# Side-chain swaps in a minibinder against a PTS cellobiose transporter subunit

The target was subunit IIA of the PTS cellobiose transporter from Coriobacteriales.

Target sequence: MEEDKYELAMEIISHAGIAKSCALEAIDLADEGDFEGAERSLAEARHEMKGSHDVQFSMIQQEAQGKPVEVHLILLHAEDHLTMAIMCIDLAERFINLYRRLAEKG

Starting binder sequence: SDDDDEEAAELFALKLLERAIEVAMSGSRRRGGPSDDEVRERLRALIDRAAGSRHRYVRQVLGVLRAAADSDDPRAEFEASLRALLESLR

Predicted structure:
């Protein structure tokens, strides 16, 4: 076993959690009118997701090459956090745009 | 078996971490979100649930929780301690 599934799940859950936190902070910053801060926090959220995406991409590449990828409940559960962080980032982008439009009309 | 016991401990450690992330990193840090005192209280409650475990993975996660629960800024300390744990896994 080249990598401990606990450590892999830990990485996914942690990076996704940080990304979600940054995305939610970006919404708060946009609500306050700090759009430059909001965009920086959103960029940080996307950067944090890169680490988790690299892990997923490696697993997809192994399956595409015909190498089996061991499925564990711990890893499946960790992937739920990744999905939630992706959704938070997508929604944060839309909220920032909405707050910009509201501020422009005020 | 040893494999089942180890996987159960791994799952428990990850569940503890998930709850801690929900407490310390999820939700608004503004109106409607928990205060720093509430975050510390919730982290201490999680620590208490796991206090009897001597498994290395549970102890790793408890280290992060304790650092944050003892901090004046538990959210910032939780993130910093979590990042340090991630670096240690390289």
């Amino acid at each position: 076993m080249e990598e401990d599934k606990y450590e892999l799940a830990m990485e996914i859950i942690s990076h996704a959690g940080i990304a979600k936190s940054c995305a939610l902070e970006a919404i708060d910053l946009a609500d306050e009118g700090d759009f430059e801060g909001a965009e920086r926090s959103l960029a940080e959220a996307r950067h944090e997701m890169k680490g988790s995406h690299d892990v997923q991409f490696s697993m997809i590449q192994q399956e595409a090459q015909g190498k089996p990828v061991e499925v564990h409940l711990i890893l499946l559960h960790a992937e739920d956090h990744l999905t939630m962080a992706i959704m938070c980032i997508d929604l944060a982008e839309r909220f920032i745009n909405l707050y910009r439009r509201l501020a422009e009309k005020g | 078996s040893d494999d089942d016991d180890e996987e159960a401990a791994e799952l428990f450690a990850l569940k503890l971490l998930e709850r801690a992330i929900e407490v310390a990193m999820s939700g608004s840090r503004r109106r409607g979100g928990p205060s720093d005192d509430e975050v510390r209280e919730r982290l201490r409650a999680l620590i208490d649930r796991a206090a009897g475990s001597r498994h290395r993975y549970v102890r790793q996660v408890l280290g992060v929780l304790r650092a944050a629960a003892d901090s004046d800024d538990p959210r910032a300390e939780f993130e910093a301690s979590l990042r340090a744990l991630l670096e240690s896994l390289r």

All structures and changes in binding described here were predicted by computer, not measured in the lab.

## 1. Leu14→Met

Swapping Leu14→Met in the binder's first helix left predicted affinity about the same. Leucine lay against target Tyr6, Ala9, Met10, Ile13 and Ile74, and methionine kept all but Met10 and Ile13. This largely hydrophobic patch seemed to tolerate a flexible side chain of similar size. The starting design remained the baseline.

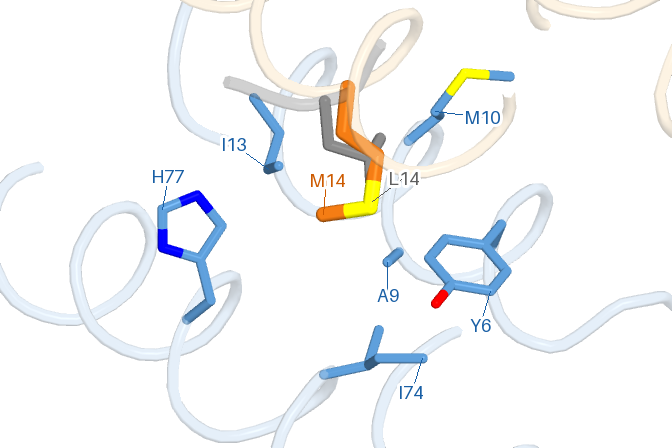
Leu14→Met, with the old side chain in gray, the new one in orange, and target Tyr6, Ala9, Met10, Ile13, Ile74 and His77 in blue. Dashes in these pictures mark polar contacts in a single prediction; only those that persist from model to model count as bonds in the text.

## 2. Ala13→Ser/Glu18→Gln

The candidate carrying Ala13→Ser/Glu18→Gln, both in helix 1, was expected to bind about as well as the baseline and was not kept. Serine gained a hydrogen bond to target Tyr6, while binder Gln60 lost its own. Glutamine still touched target His81 but gave up glutamate's hydrogen bonds to His77 and His81. Gains and losses may have cancelled, or each may have mattered little.

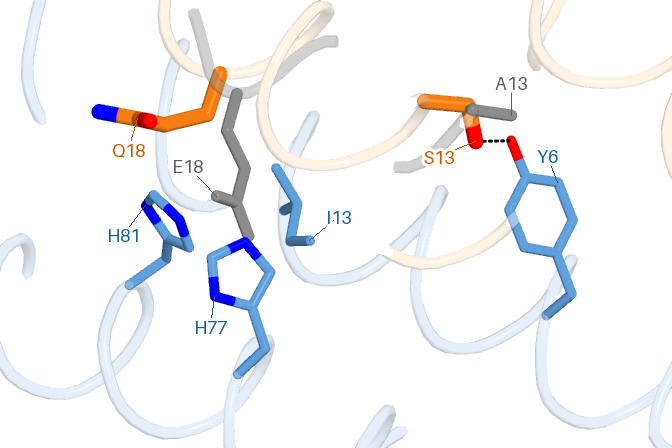
Ala13→Ser/Glu18→Gln beside target Tyr6, Ile13, His77 and His81.

## 3. Glu10→Val

With Glu10→Val in helix 1, predicted affinity was essentially unchanged, and the baseline stood. Glutamate formed a salt bridge with target Lys5 but also sat near the like charge of Asp4. Valine removed both interactions and stayed against target Tyr6, so the lost attraction may have been offset by the lost repulsion.

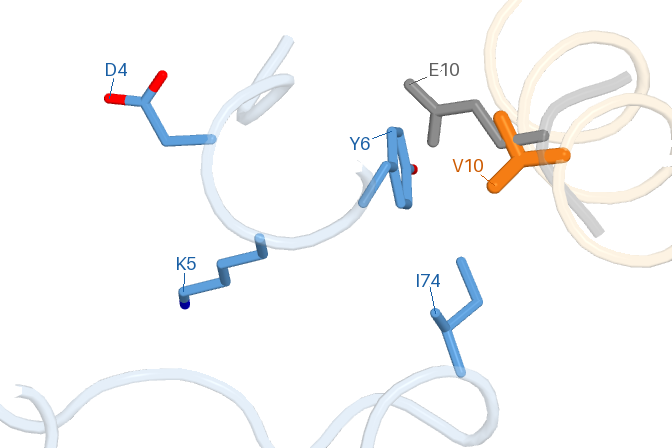
Glu10→Val near target Asp4, Lys5, Tyr6 and Ile74.

## 4. Glu22→Pro

Glu22→Pro made no appreciable difference to predicted affinity and was set aside. This helix 1 glutamate had no consistent partner, and proline only grazed target Ser21. Proline tends to distort helices, which may be why binder Met25, Ser28 and Arg30 lost polar contacts further along the chain, though at no evident cost.

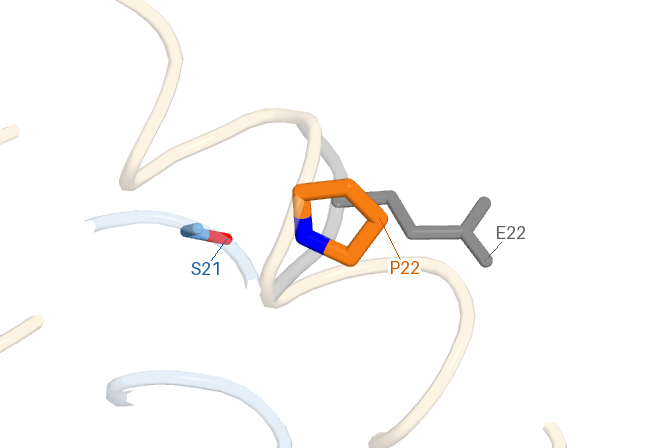
Glu22→Pro near target Ser21, with the old binder superimposed on the new pose.

## 5. Leu11→Trp/Leu17→Ile

Predicted affinity was higher with Leu11→Trp/Leu17→Ile, and this candidate became the baseline. In helix 1, Leu11 had scarcely reached target Ile74, whereas the broad tryptophan ring rested on Leu73, Ile74 and His77. Binder residue 17 touched target Met10 both before and after. The added packing made tryptophan the likelier contributor, but neither swap was tested alone.

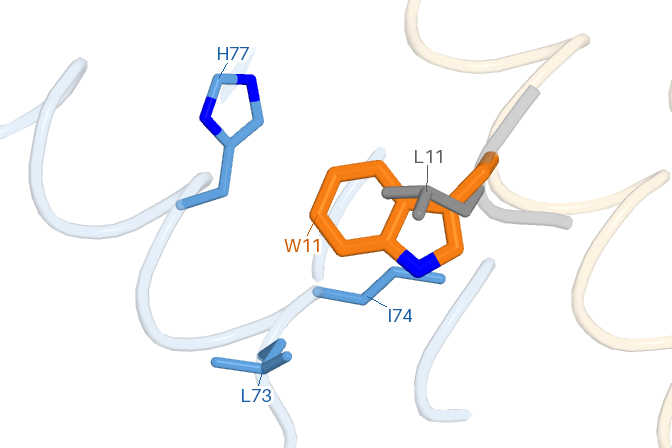
Leu11→Trp beside target Leu73, Ile74 and His77.

## 6. Glu79→Leu

Glu79→Leu, in helix 4, was expected to give a stronger binder and was carried forward. The glutamate had been close to another negative charge, target Glu44. Leucine instead settled against target Ile18, and binder Arg75 gained a salt bridge to target Glu25. Trading repulsion for hydrophobic contact probably helped, as may the new bridge.

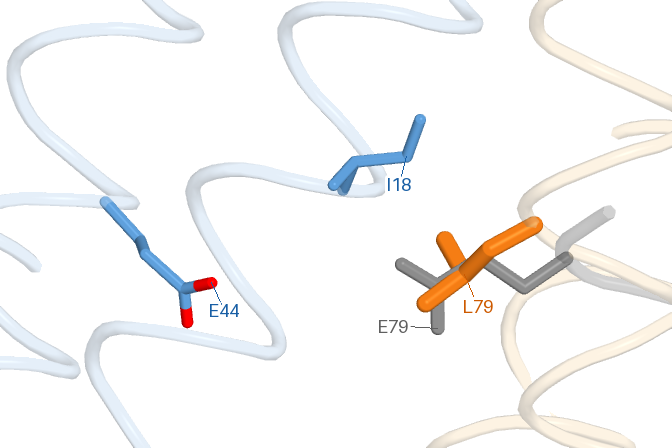
Glu79→Leu with target Ile18 and Glu44.

## 7. Leu86→Trp

Leu86→Trp lowered predicted affinity, so leucine stayed. From helix 4, it had nestled among target Met10, Glu11, Ser14 and His15. Tryptophan retained only Glu11 and Ser14, and binder Leu82 lost touch with target Ile18. The larger ring apparently fitted poorly in a space that leucine already filled.

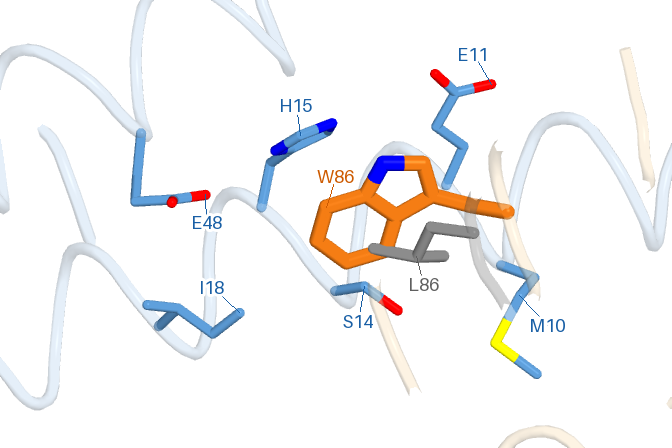
Leu86→Trp with target Met10, Glu11, Ser14, His15, Ile18 and Glu48.

## 8. Glu18→Ser/Arg29→Lys

The Glu18→Ser/Arg29→Lys candidate was expected to be a much weaker binder and was dropped. Glu18 had lain against target Ile13 and hydrogen-bonded to His77 and His81, all of which the short serine hardly reached. In the binder's loop, lysine did not keep Arg29's salt bridge to target Glu25, and binder Arg75 lost its bridge too. Since candidate 2 shed the histidine hydrogen bonds without a net penalty, lost packing or the lost bridges may have mattered more.

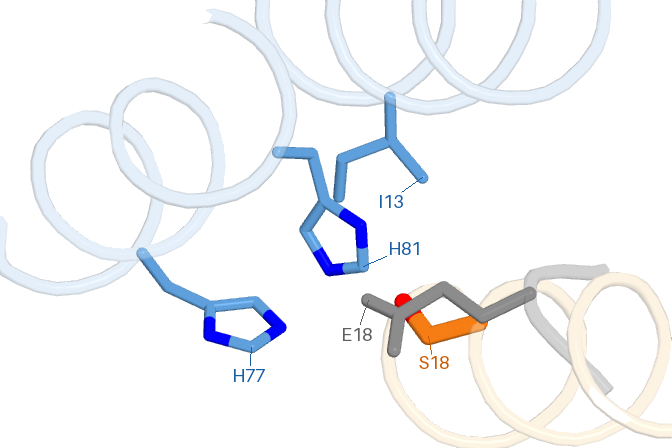
Glu18→Ser facing target Ile13, His77 and His81.

## 9. Leu14→Phe

Predicted affinity was lower after Leu14→Phe, and the baseline was retained. The ring reached target His77 and Ala78 but left Tyr6 and Met10, and the bridge from binder Arg75 to target Glu25 disappeared. Given that methionine had been tolerated here, the patch seemed to suit an aliphatic chain better than a rigid aromatic ring.

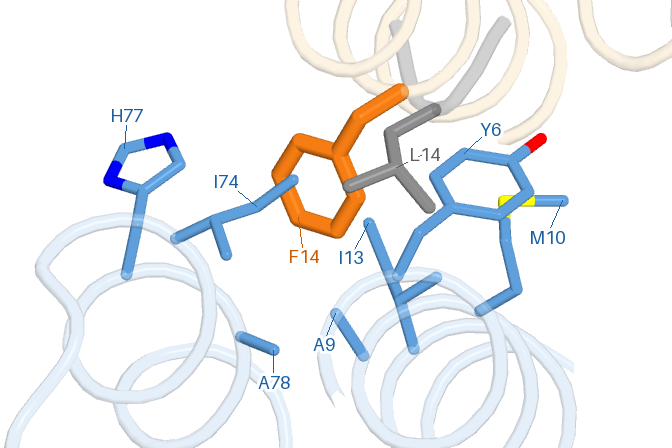
Leu14→Phe among target Tyr6, Ala9, Met10, Ile13, Ile74, His77 and Ala78.

## 10. Arg30→Ile/Arg90→Leu

Arg30→Ile/Arg90→Leu gave far lower predicted affinity and was discarded. In the baseline, loop residue Arg30 leaned on target Asp28, and the terminal Arg90 formed a salt bridge with target Glu11. The candidate could not be placed reliably on the target, so its contacts were unknown. Removing positive charges beside acidic residues was a plausible cause, though the swaps could not be separated.

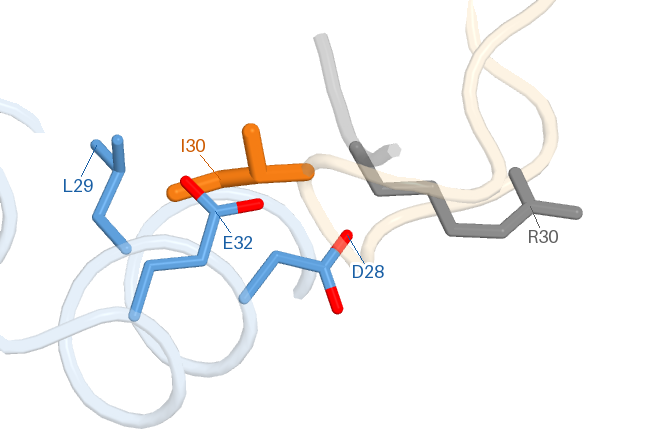
Arg30→Ile near target Asp28, Leu29 and Glu32, with the candidate superimposed on the baseline's pose.

## 11. Ile17→Tyr/Leu82→Phe

A much weaker binder was predicted for Ile17→Tyr/Leu82→Phe, and neither swap was kept. Tyrosine in helix 1 held on to target Met10 and added Ser14, while phenylalanine in helix 4 touched target Ser14 and Ile18, just as leucine had. These contacts did not explain so large a drop, although two rings converging on Ser14 might have crowded the interface.

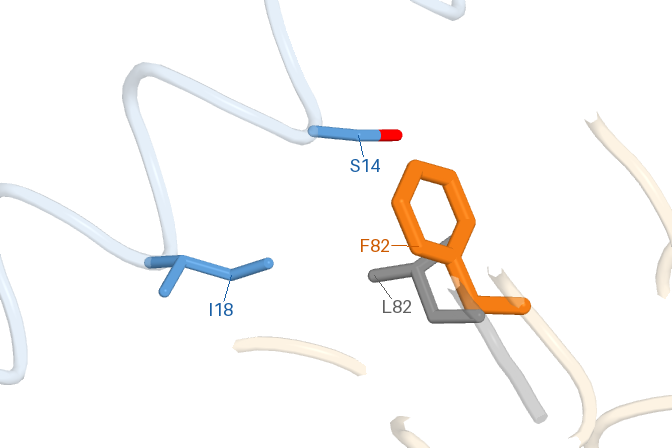
Leu82→Phe beside target Ser14 and Ile18.

## 12. Tyr57→Trp/Leu82→Tyr

With Tyr57→Trp/Leu82→Tyr, predicted affinity fell far below that of the baseline, which stayed in place. Tyr57 in helix 3 had hydrogen-bonded to target Asp4 and touched Tyr6, whereas tryptophan met target Met10 instead. Binder Tyr82 gained a hydrogen bond to target Ser14 but lost Ile18. Both candidates with a ring at position 82 fared badly, suggesting limited room, but each carried a second swap.

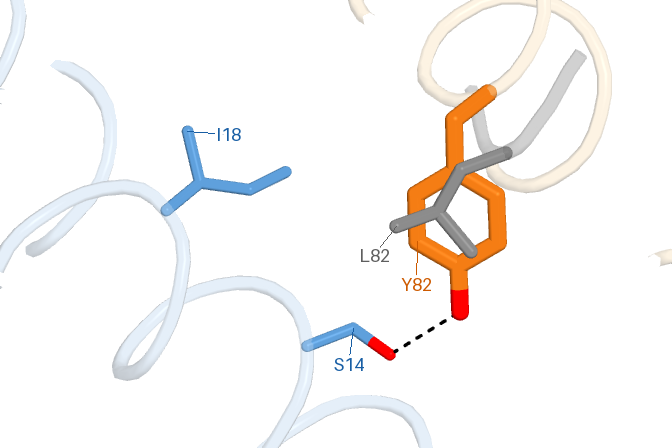
Leu82→Tyr beside target Ser14 and Ile18.

## 13. Glu10→Val

Tried on the baseline containing Trp11, Ile17 and Leu79, Glu10→Val left predicted affinity about level and was not adopted. Valine again removed both the attraction to target Lys5 and the repulsion from Asp4. It touched target Ile74 as well as Tyr6, while binder Ala13 and Leu14 lost contact with Tyr6. The exchange appeared to be roughly even.

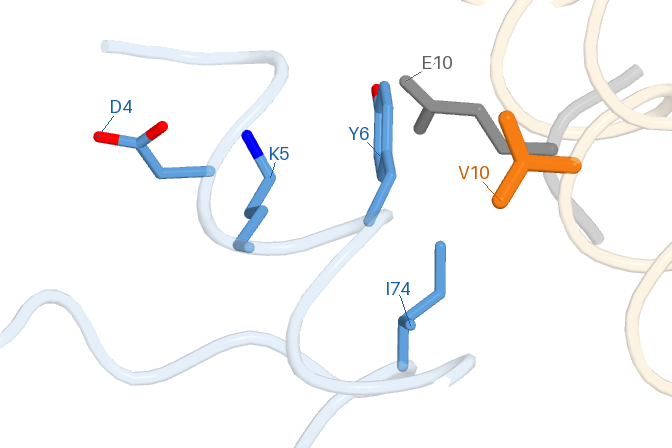
Glu10→Val with target Asp4, Lys5, Tyr6 and Ile74.

## 14. Val61→Glu/Arg75→Trp

Val61→Glu/Arg75→Trp was expected to weaken binding greatly and went no further. Val61 in helix 3 had only brushed target Tyr6 and Met10, while Arg75 in helix 4 paired with target Glu25. No trustworthy arrangement of the new complex emerged. Placing a charge near hydrophobic surface, removing the salt bridge, or both could have been responsible.

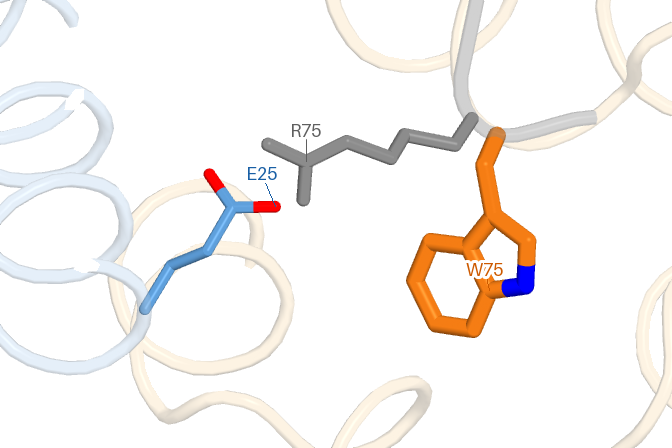
Arg75→Trp near target Glu25, with the candidate superimposed on the baseline's pose.

## 15. Arg75→Lys

Predicted affinity held steady with Arg75→Lys, and the baseline kept its arginine. Lysine made the same salt bridge to target Glu25, suggesting that a long, positively charged side chain of either kind could serve here.

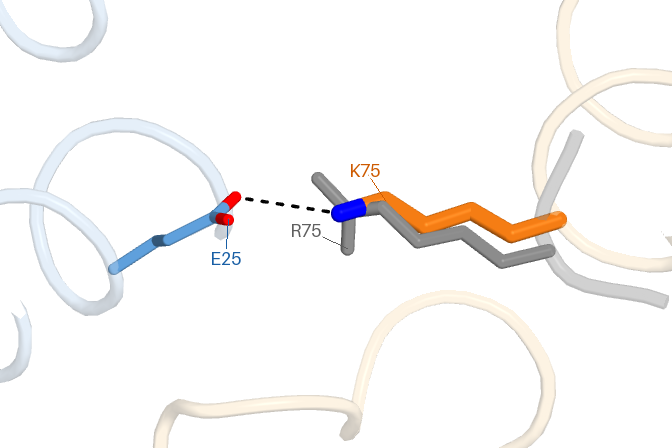
Arg75→Lys opposite target Glu25.

## 16. Met25→His

The Met25→His candidate was expected to be a weaker binder and was passed over. Late in helix 1, methionine had covered target Ile18 and Ser21. Histidine hydrogen-bonded to Ser21 but no longer reached Ile18, and the polar bond apparently did not replace what the flexible, nonpolar chain provided.

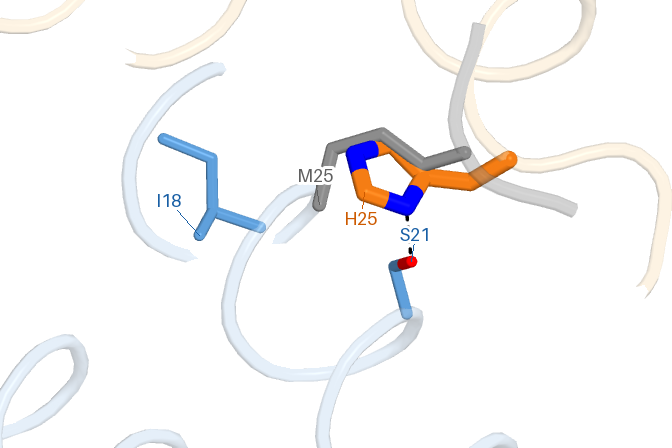
Met25→His beside target Ile18 and Ser21.

## 17. Arg31→Glu

Arg31→Glu raised predicted affinity and joined the baseline. The loop arginine had made only glancing contact with target Glu32, whereas the new residue formed a backbone hydrogen bond with it. Binder Arg30 gained a salt bridge to target Asp28, and binder Ile21 reached target Ile18. Farther off, target Asp4 lost both its closeness to binder Glu10 and its hydrogen bond with binder Tyr57. Charge alone would not favor one glutamate beside another, so the benefit probably came from a shift in how the binder sat.

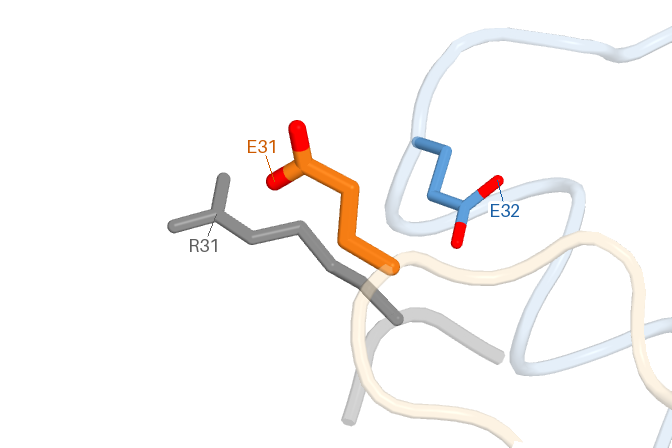
Arg31→Glu beside target Glu32.

## 18. Glu10→Val

On the baseline that now included Glu31, Glu10→Val lowered predicted affinity and was rejected. As in candidate 13, valine touched target Tyr6 and Ile74 and gave up the bridge to Lys5. This time, however, the glutamate had not been close to target Asp4, so the swap may have removed an attraction without relieving any repulsion. The effect of a swap could thus depend on the rest of the design.

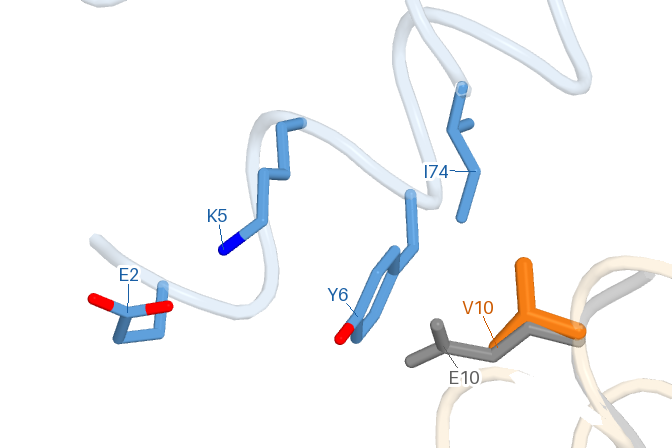
Glu10→Val with target Glu2, Lys5, Tyr6 and Ile74.

## The resulting design and what the target favored

The best design was candidate 17, which carried Leu11→Trp/Leu17→Ile/Arg31→Glu/Glu79→Leu. It was expected to be a far stronger binder than the starting design, and its interface was modelled with confidence.

Final binder sequence: SDDDDEEAAEWFALKLIERAIEVAMSGSRREGGPSDDEVRERLRALIDRAAGSRHRYVRQVLGVLRAAADSDDPRAEFLASLRALLESLR

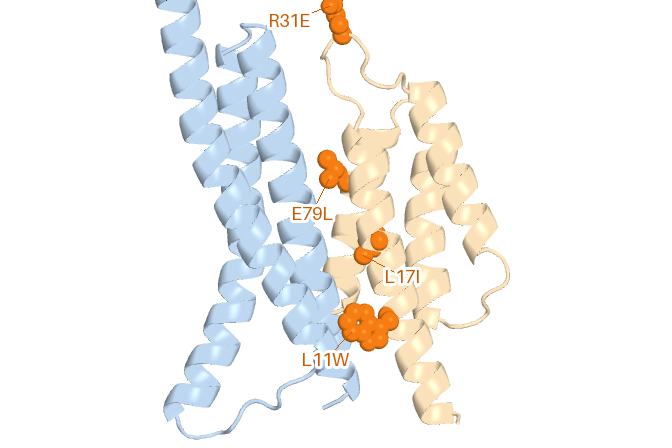
The final complex, with the target in pale blue, the binder in pale orange and the side chains that differ from the start as orange spheres.

The predictions favored a hydrophobic center built from binder helices 1 and 4. In helix 1, Trp11 (introduced together with Ile17) covered target Leu73, Ile74 and His77, while nonaromatic, nonpolar side chains at 14, 17, 21 and 25 followed the target helix from Tyr6 to Ser21. In helix 4, leucines at 79, 82 and 86 lined the stretch from target Met10 to Ile18.

Around that center, the predictions favored complementary polar groups. Binder Glu10 paired with target Lys5, and a long polar side chain at 18 reached toward target His77 and His81. Binder Arg30 faced target Asp28 and Glu32, with glutamate preferred to arginine at position 31. Arginine or lysine at 75 met target Glu25, and binder Arg83 and Arg90 met target Glu48 and Glu11, respectively.

The predictions disfavored glutamate at binder position 79, phenylalanine at 14, histidine at 25 and tryptophan at 86. With less certainty, because the swaps came in pairs, they also argued against rings at 17 and 82, tryptophan at 57, a short side chain at 18, glutamate at 61, and giving up the positive contacts with the target's acidic residues.